Engineer: What surface does this nanobody cover on its target, the FAS1-like dehydratase domain-containing protein from a Deltaproteobacteria bacterium?

Target: MIGLGDELGPRPRAAVSAAEVAAYVGAGQMREQLFTDAAYAQRLGFADIIVPGPMLTAFIERFLRVELPGWRLERLSTTFRVPTPIDRSLVFRGAITEHHEMPDGERLVCDVLIEHQDSQPDRTHGERAVTGTATLYRAR

Starting nanobody: EVQLVESGGGQVETGGSLRLSCQASGSTSLIIMSAWFRQRPGKEREFVATIIIANGRTTYGSSVKGRFTISRDNAKSTVYLQMNSLKPEDTAVYYCYAFDGSRSSWGQGTQVTVSS

Computed backbone of the complex, before any changes:
């Protein structure tokens, strides 16, 4: 039984690989060198190439699908807070903040976030890289 | 889309100070990181300083740490670079940079010349 105050996750994910980013960038025809060229990213002060923001949003959609089976995602609003390089393990978390009974079903509102689980000292360690709010629906 | 316009460049004597400004316009609420880069004569463009908008965290290149300070005025969508104790090797075109998670944006650059 899922309801107000219930937590989603924590769900760890291994660092996104360069190959995973390359596949996403190719499919989306993105042209940003920060996503494909490590030497370029390093000259710009990043540790390595950067995971595209839309890719992180897609990960949150998957996290919600796994944590709330049978619920349909109606809306997801995200805020990107810090860049996510490929050498950062991630943790997904969420919490149910509203639960509404409807004539034809139920609606949930939840907070979601991605944290960096970084072994590198003094950088985005423990940083909330993405925050967001989702609305989900389940018919009776 | 974000547009960036630098100002505040010019000529200054060794040991002097300058303050650069970078005014952002367009989808400025989407910017997650702003930075300054520079290109010295005959050299590749190099990192100078970054600021993460959400938490104010800054990072500096080793050749400028302790002398340069990056800051931001969120209400004005403006990023600054305070340059103190300037040296002739700081002579460069300085570029403002912003990243929104999907795209990098660059300014056109402003010349800083440090004379002996």

Analyst: A patch of helices, loops and a bit of strand, where hydrophobic residues such as L34, F35, L44 and F80 lie among charged ones. Numbering runs sequentially along each chain. Every structure and outcome here is computed, not measured.

Engineer: What do the binder substitutions I32->Y in CDR1 and G101->N in CDR3 do? I32 rests on target F80 and P83, and G101 shares a backbone hydrogen bond with target G53.

Analyst: They are expected to hurt. Y32 adds target V82, and N101 keeps the bond while touching F80, but binder Y97 loses target L44. The extra bulk may shift the binder.

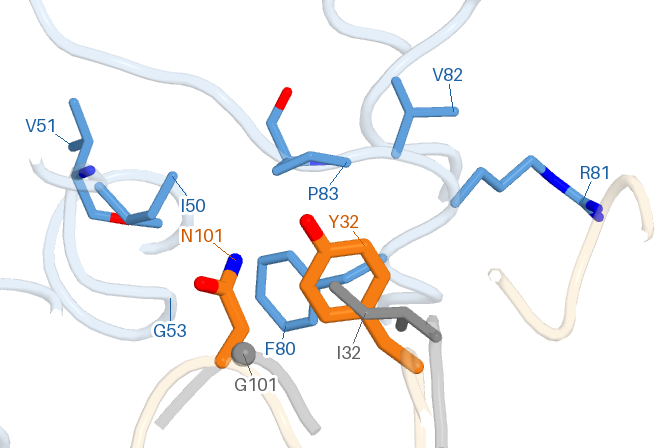
G101->N and I32->Y near target G53, F80 and P83, with old side chains gray, new ones orange and target residues blue. Dashes in these pictures mark polar contacts in a single prediction; only those that persist from model to model count as bonds in the text.

Engineer: And I32->D with A54->Y? In CDR2, A54 lies against target R81.

Analyst: That is expected to hurt badly. No reliable binding pose emerges. Aspartate may be ill suited to a hydrophobic spot, or tyrosine too large.

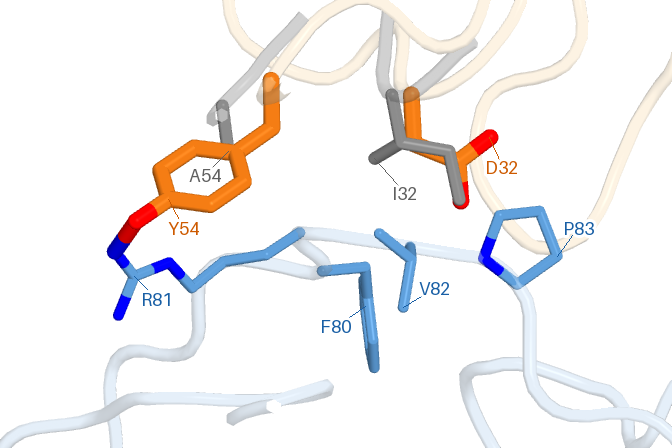
I32->D and A54->Y beside target F80 through P83.

Engineer: What about R103->A and S104->I in CDR3? R103 grazes target E32, while S104 hydrogen-bonds to it twice, once through the backbone.

Analyst: Expect this to hurt greatly, with the binder's placement becoming uncertain. Removing both a positive charge and a hydroxyl probably leaves that glutamate poorly partnered.

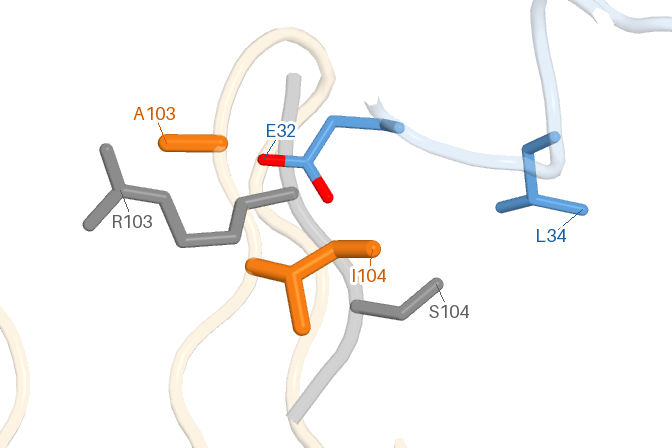
S104->I and R103->A by target E32 and L34.

Engineer: Suppose G101->F and S104->H replace those partners of target G53 and E32?

Analyst: The pair is expected to hurt. F101 keeps its backbone bond and reaches target F80, and binder I32 gains R81, but H104 retains only one bond to E32. Two rings may crowd the loop.

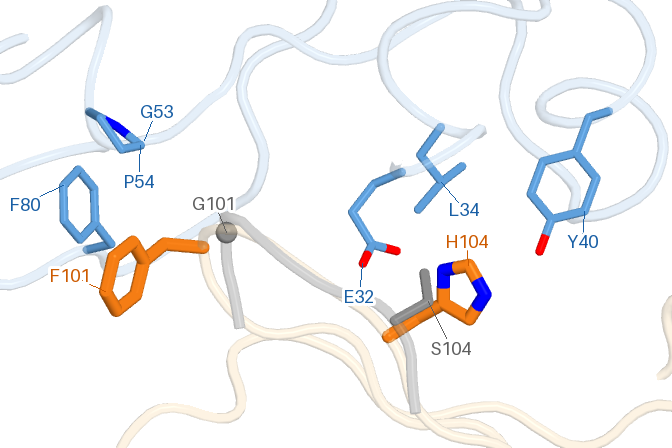
G101->F and S104->H near target E32, G53 and F80.

Engineer: How about R57->L with G101->S? R57, in CDR2, forms a salt bridge with target E127, and G101 bonds to target G53.

Analyst: This mutant is expected to help, and becomes the running best. L57 leans on target R123, which gains hydrogen bonds from binder T50 and N55 as N55 leaves E127. S101 keeps its bond and touches target F80, and binder I32 reaches R81. Settling CDR2 around R123 may outweigh the lost bridge.

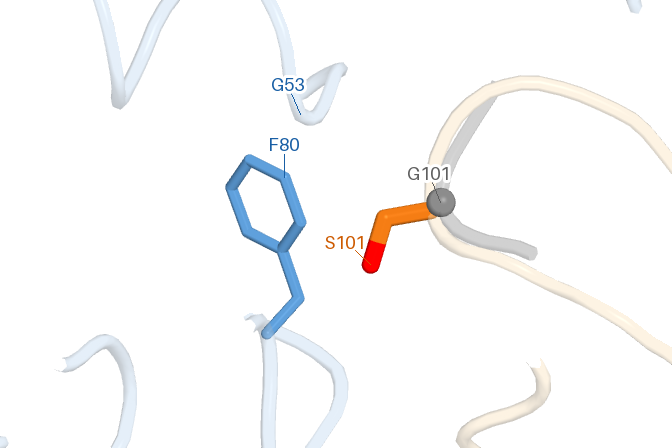
G101->S beside target G53 and F80.

Engineer: From there, what of L57->Y, F99->L and S102->G? L57 meets target R123, F99 in CDR3 nestles among target L34, F35 and I50, and S102 brushes target E32, F35 and P54.

Analyst: Together they are expected to hurt severely. Y57 holds R123, but L99 loses F35 and I50, and binder S104 loses its backbone bond to E32, though Y97 gains a bond there. Leucine may underfill the hydrophobic cluster.

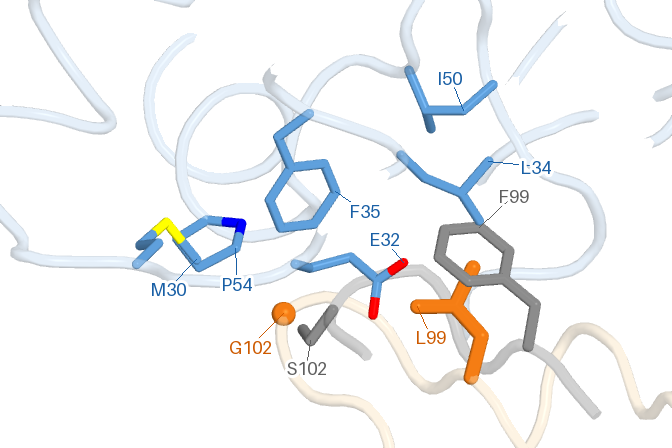
F99->L and S102->G among target E32, L34, F35, I50 and P54.

Engineer: Take A54->L, F99->H and S104->P, at the contacts with target R81, that cluster and E32 respectively.

Analyst: They are expected to hurt a great deal, leaving no trustworthy pose. Histidine is more polar than phenylalanine, and proline lacks both a hydroxyl and a backbone NH, so several causes are plausible.

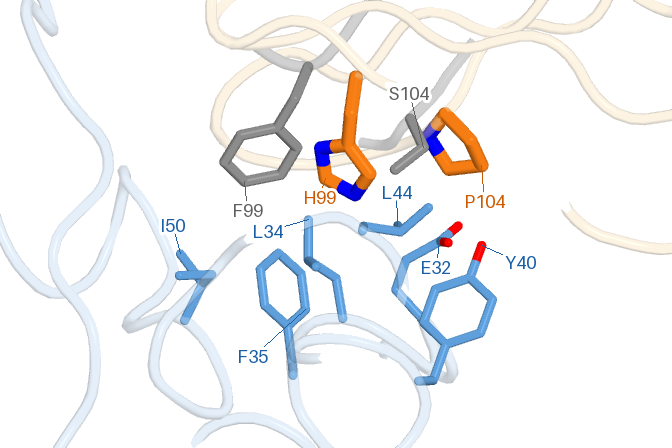
F99->H and S104->P near target E32, L34, F35 and I50.

Engineer: And I52->L with R103->N? I52, in CDR2, starts out against target V82 and P83, and R103 skims target E32.

Analyst: The prediction is that they hurt heavily, and it cannot place the binder with confidence. Leucine's different branching or the lost charge could be responsible.

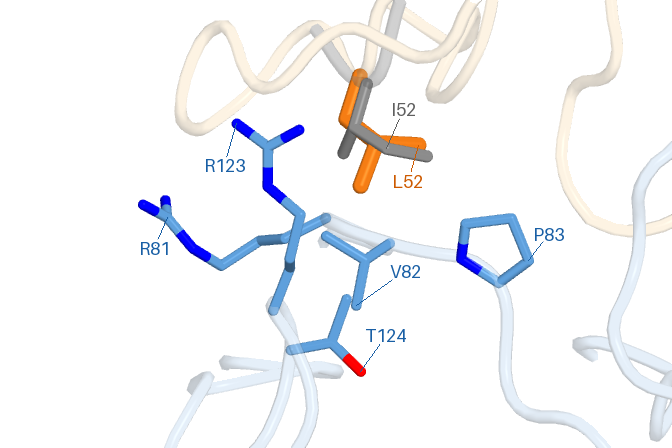
I52->L near target V82, P83 and R123.

Engineer: What happens with I32->M, Y97->W and S102->V? I32 now spans target F80 through P83, Y97 in CDR3 contacts target L44, and S102 only skirts target P54 and its neighbors.

Analyst: These are expected to help, and all three enter the running best. M32 keeps the same partners, W97 covers target L34, L44 and F46, and V102 presses on P54. Broader hydrophobic coverage probably compensates for binder N55 losing its bond to R123.

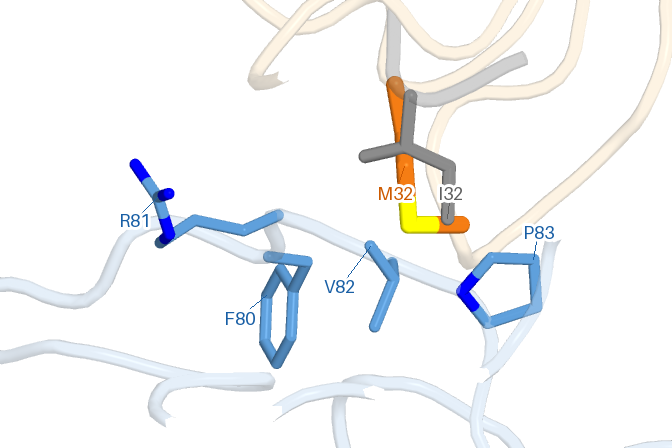
I32->M against target F80, R81, V82 and P83.

Engineer: Then T59->Q and V102->F? T59, in CDR2, lightly touches target R123, and V102 sits on target P54.

Analyst: That mutant is expected to hurt. Q59 makes only glancing contacts, while F102 keeps P54 and adds target F80. The contacts don't explain the decline.

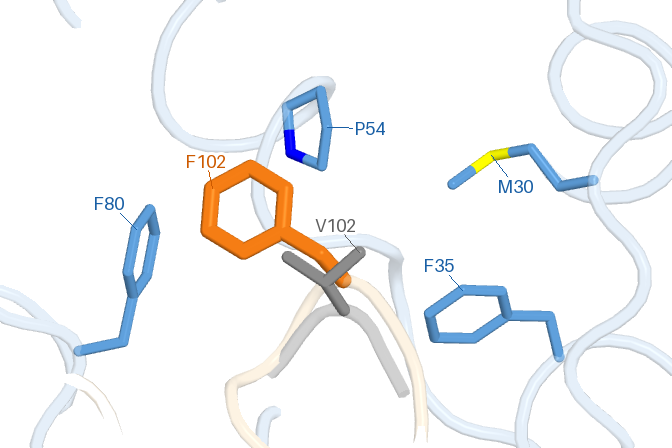
V102->F near target P54 and F80.

Engineer: Consider I52->N and L57->V. Both old residues now lean on target R123, and I52 also on V82.

Analyst: Expect them to hurt. N52 trades its packing for a hydrogen bond to the backbone of target R81, V57 has no lasting contact, and binder M32 loses R81. A polar bond may be a poor replacement for hydrophobic packing here.

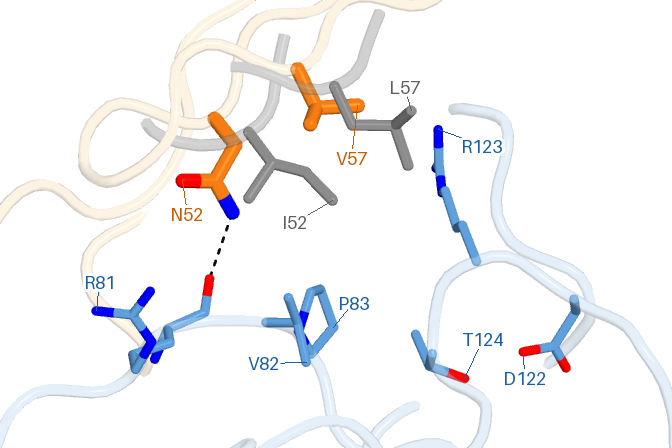
I52->N and L57->V by target R81, V82 and R123.

Engineer: What about I52->L, F99->L and S101->G? I52 contacts target V82 and R123, F99 target E32, L34, F35 and I50, and S101 target G53 and F80.

Analyst: The combination is expected to hurt sharply. L52 merely grazes target P83, L99 keeps only L34, and G101 only the bond to G53. Two hydrophobic anchors apparently loosen at once.

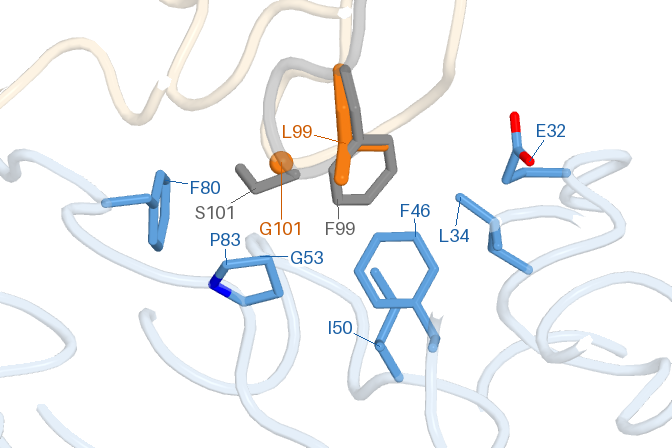
F99->L and S101->G near target L34, I50, G53 and F80.

Engineer: And I52->V with L57->Q, again at the contacts with target V82 and R123?

Analyst: They are expected to make little difference, so the running best stands. V52 keeps V82, and neither residue holds R123. That packing seems dispensable, while valine's beta-branched shape, shared with isoleucine, may preserve the fit.

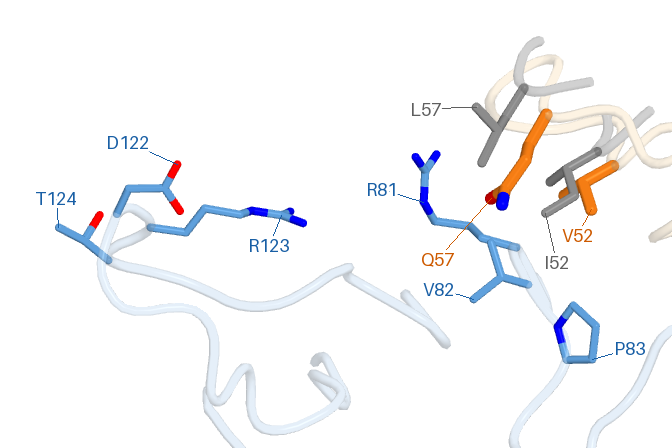
I52->V and L57->Q by target V82 and R123.

Engineer: How do D100->N and S101->G fare? D100, in CDR3, just reaches target F80, while S101 rests on it and bonds to target G53.

Analyst: They are expected to help, and both join the running best. N100 still just reaches F80, and G101 keeps only the backbone bond. Elsewhere, binder F37, T50 and N55 gain packing on target Y40, L44 and E127 respectively. Shedding a charge or freeing the loop may let the binder seat better.

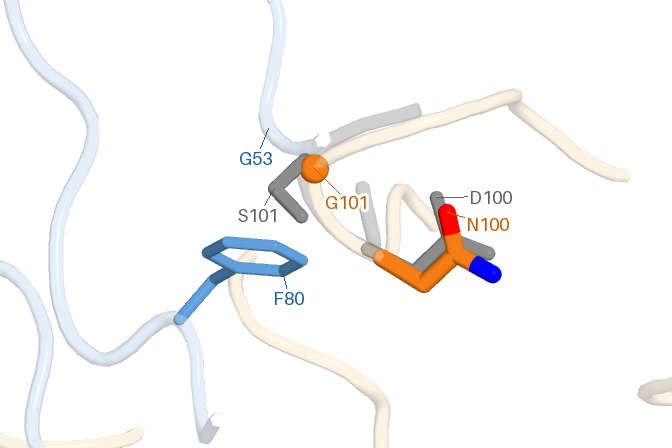
S101->G and D100->N beside target G53 and F80.

Engineer: What of L57->R and F99->L? L57 now packs against target R123 with a backbone hydrogen bond too, and F99 fills the cluster around target L34.

Analyst: This pair is expected to hurt. R57 restores the salt bridge to target E127, but binder T50, I52 and T59 lose R123, and L99 loses F35 and I50. Either set of losses could account for it.

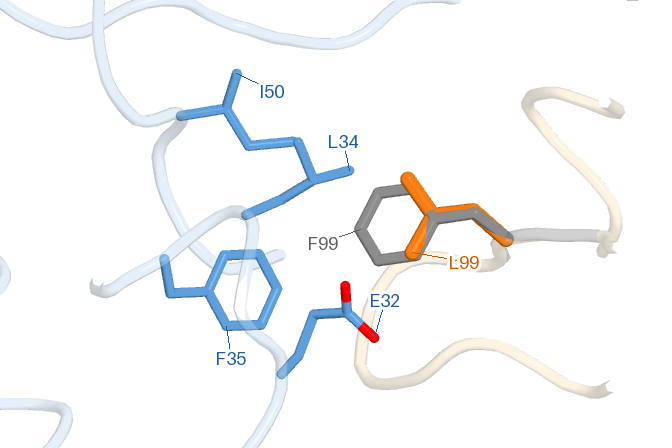
F99->L among target E32, L34, F35 and I50.

Engineer: Which design is best overall?

Analyst: The one carrying I32->M, R57->L, Y97->W, D100->N and S102->V, with glycine back at 101. It is predicted to bind far better than the start, with a confidently modelled interface.

Final nanobody: EVQLVESGGGQVETGGSLRLSCQASGSTSLIMMSAWFRQRPGKEREFVATIIIANGLTTYGSSVKGRFTISRDNAKSTVYLQMNSLKPEDTAVYYCWAFNGVRSSWGQGTQVTVSS

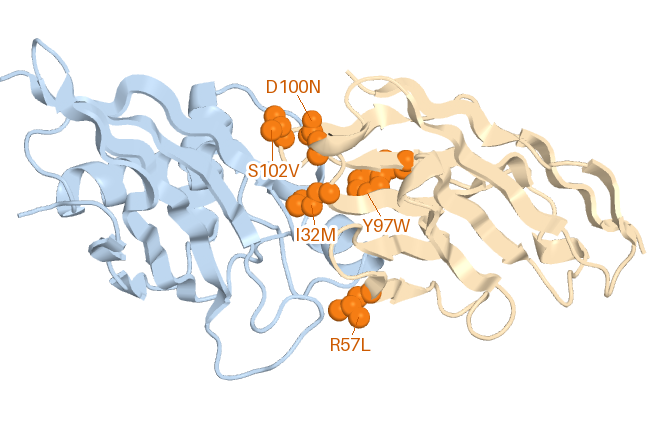
The final complex, with the target pale blue, the binder pale orange and side chains that differ from the start as orange spheres.

Engineer: So what does this target want from a binder?

Analyst: The predictions favor hydrophobic coverage: binder F99 on target L34, F35 and I50, W97 on L34 and L44, M32 along F80 through P83, V102 on P54, and isoleucine or valine at 52 against V82. They also favor a small residue at 101 bonding to target G53, serine at 104 for target E32, and leucine or glutamine at 57, the best design surrounding target R123 with T50, L57 and T59.

They disfavor mutants that replace F99, R103 or S104, put leucine or asparagine at 52, or add bulk at 54 or 101. Since substitutions always come in groups, each single-position preference remains an inference.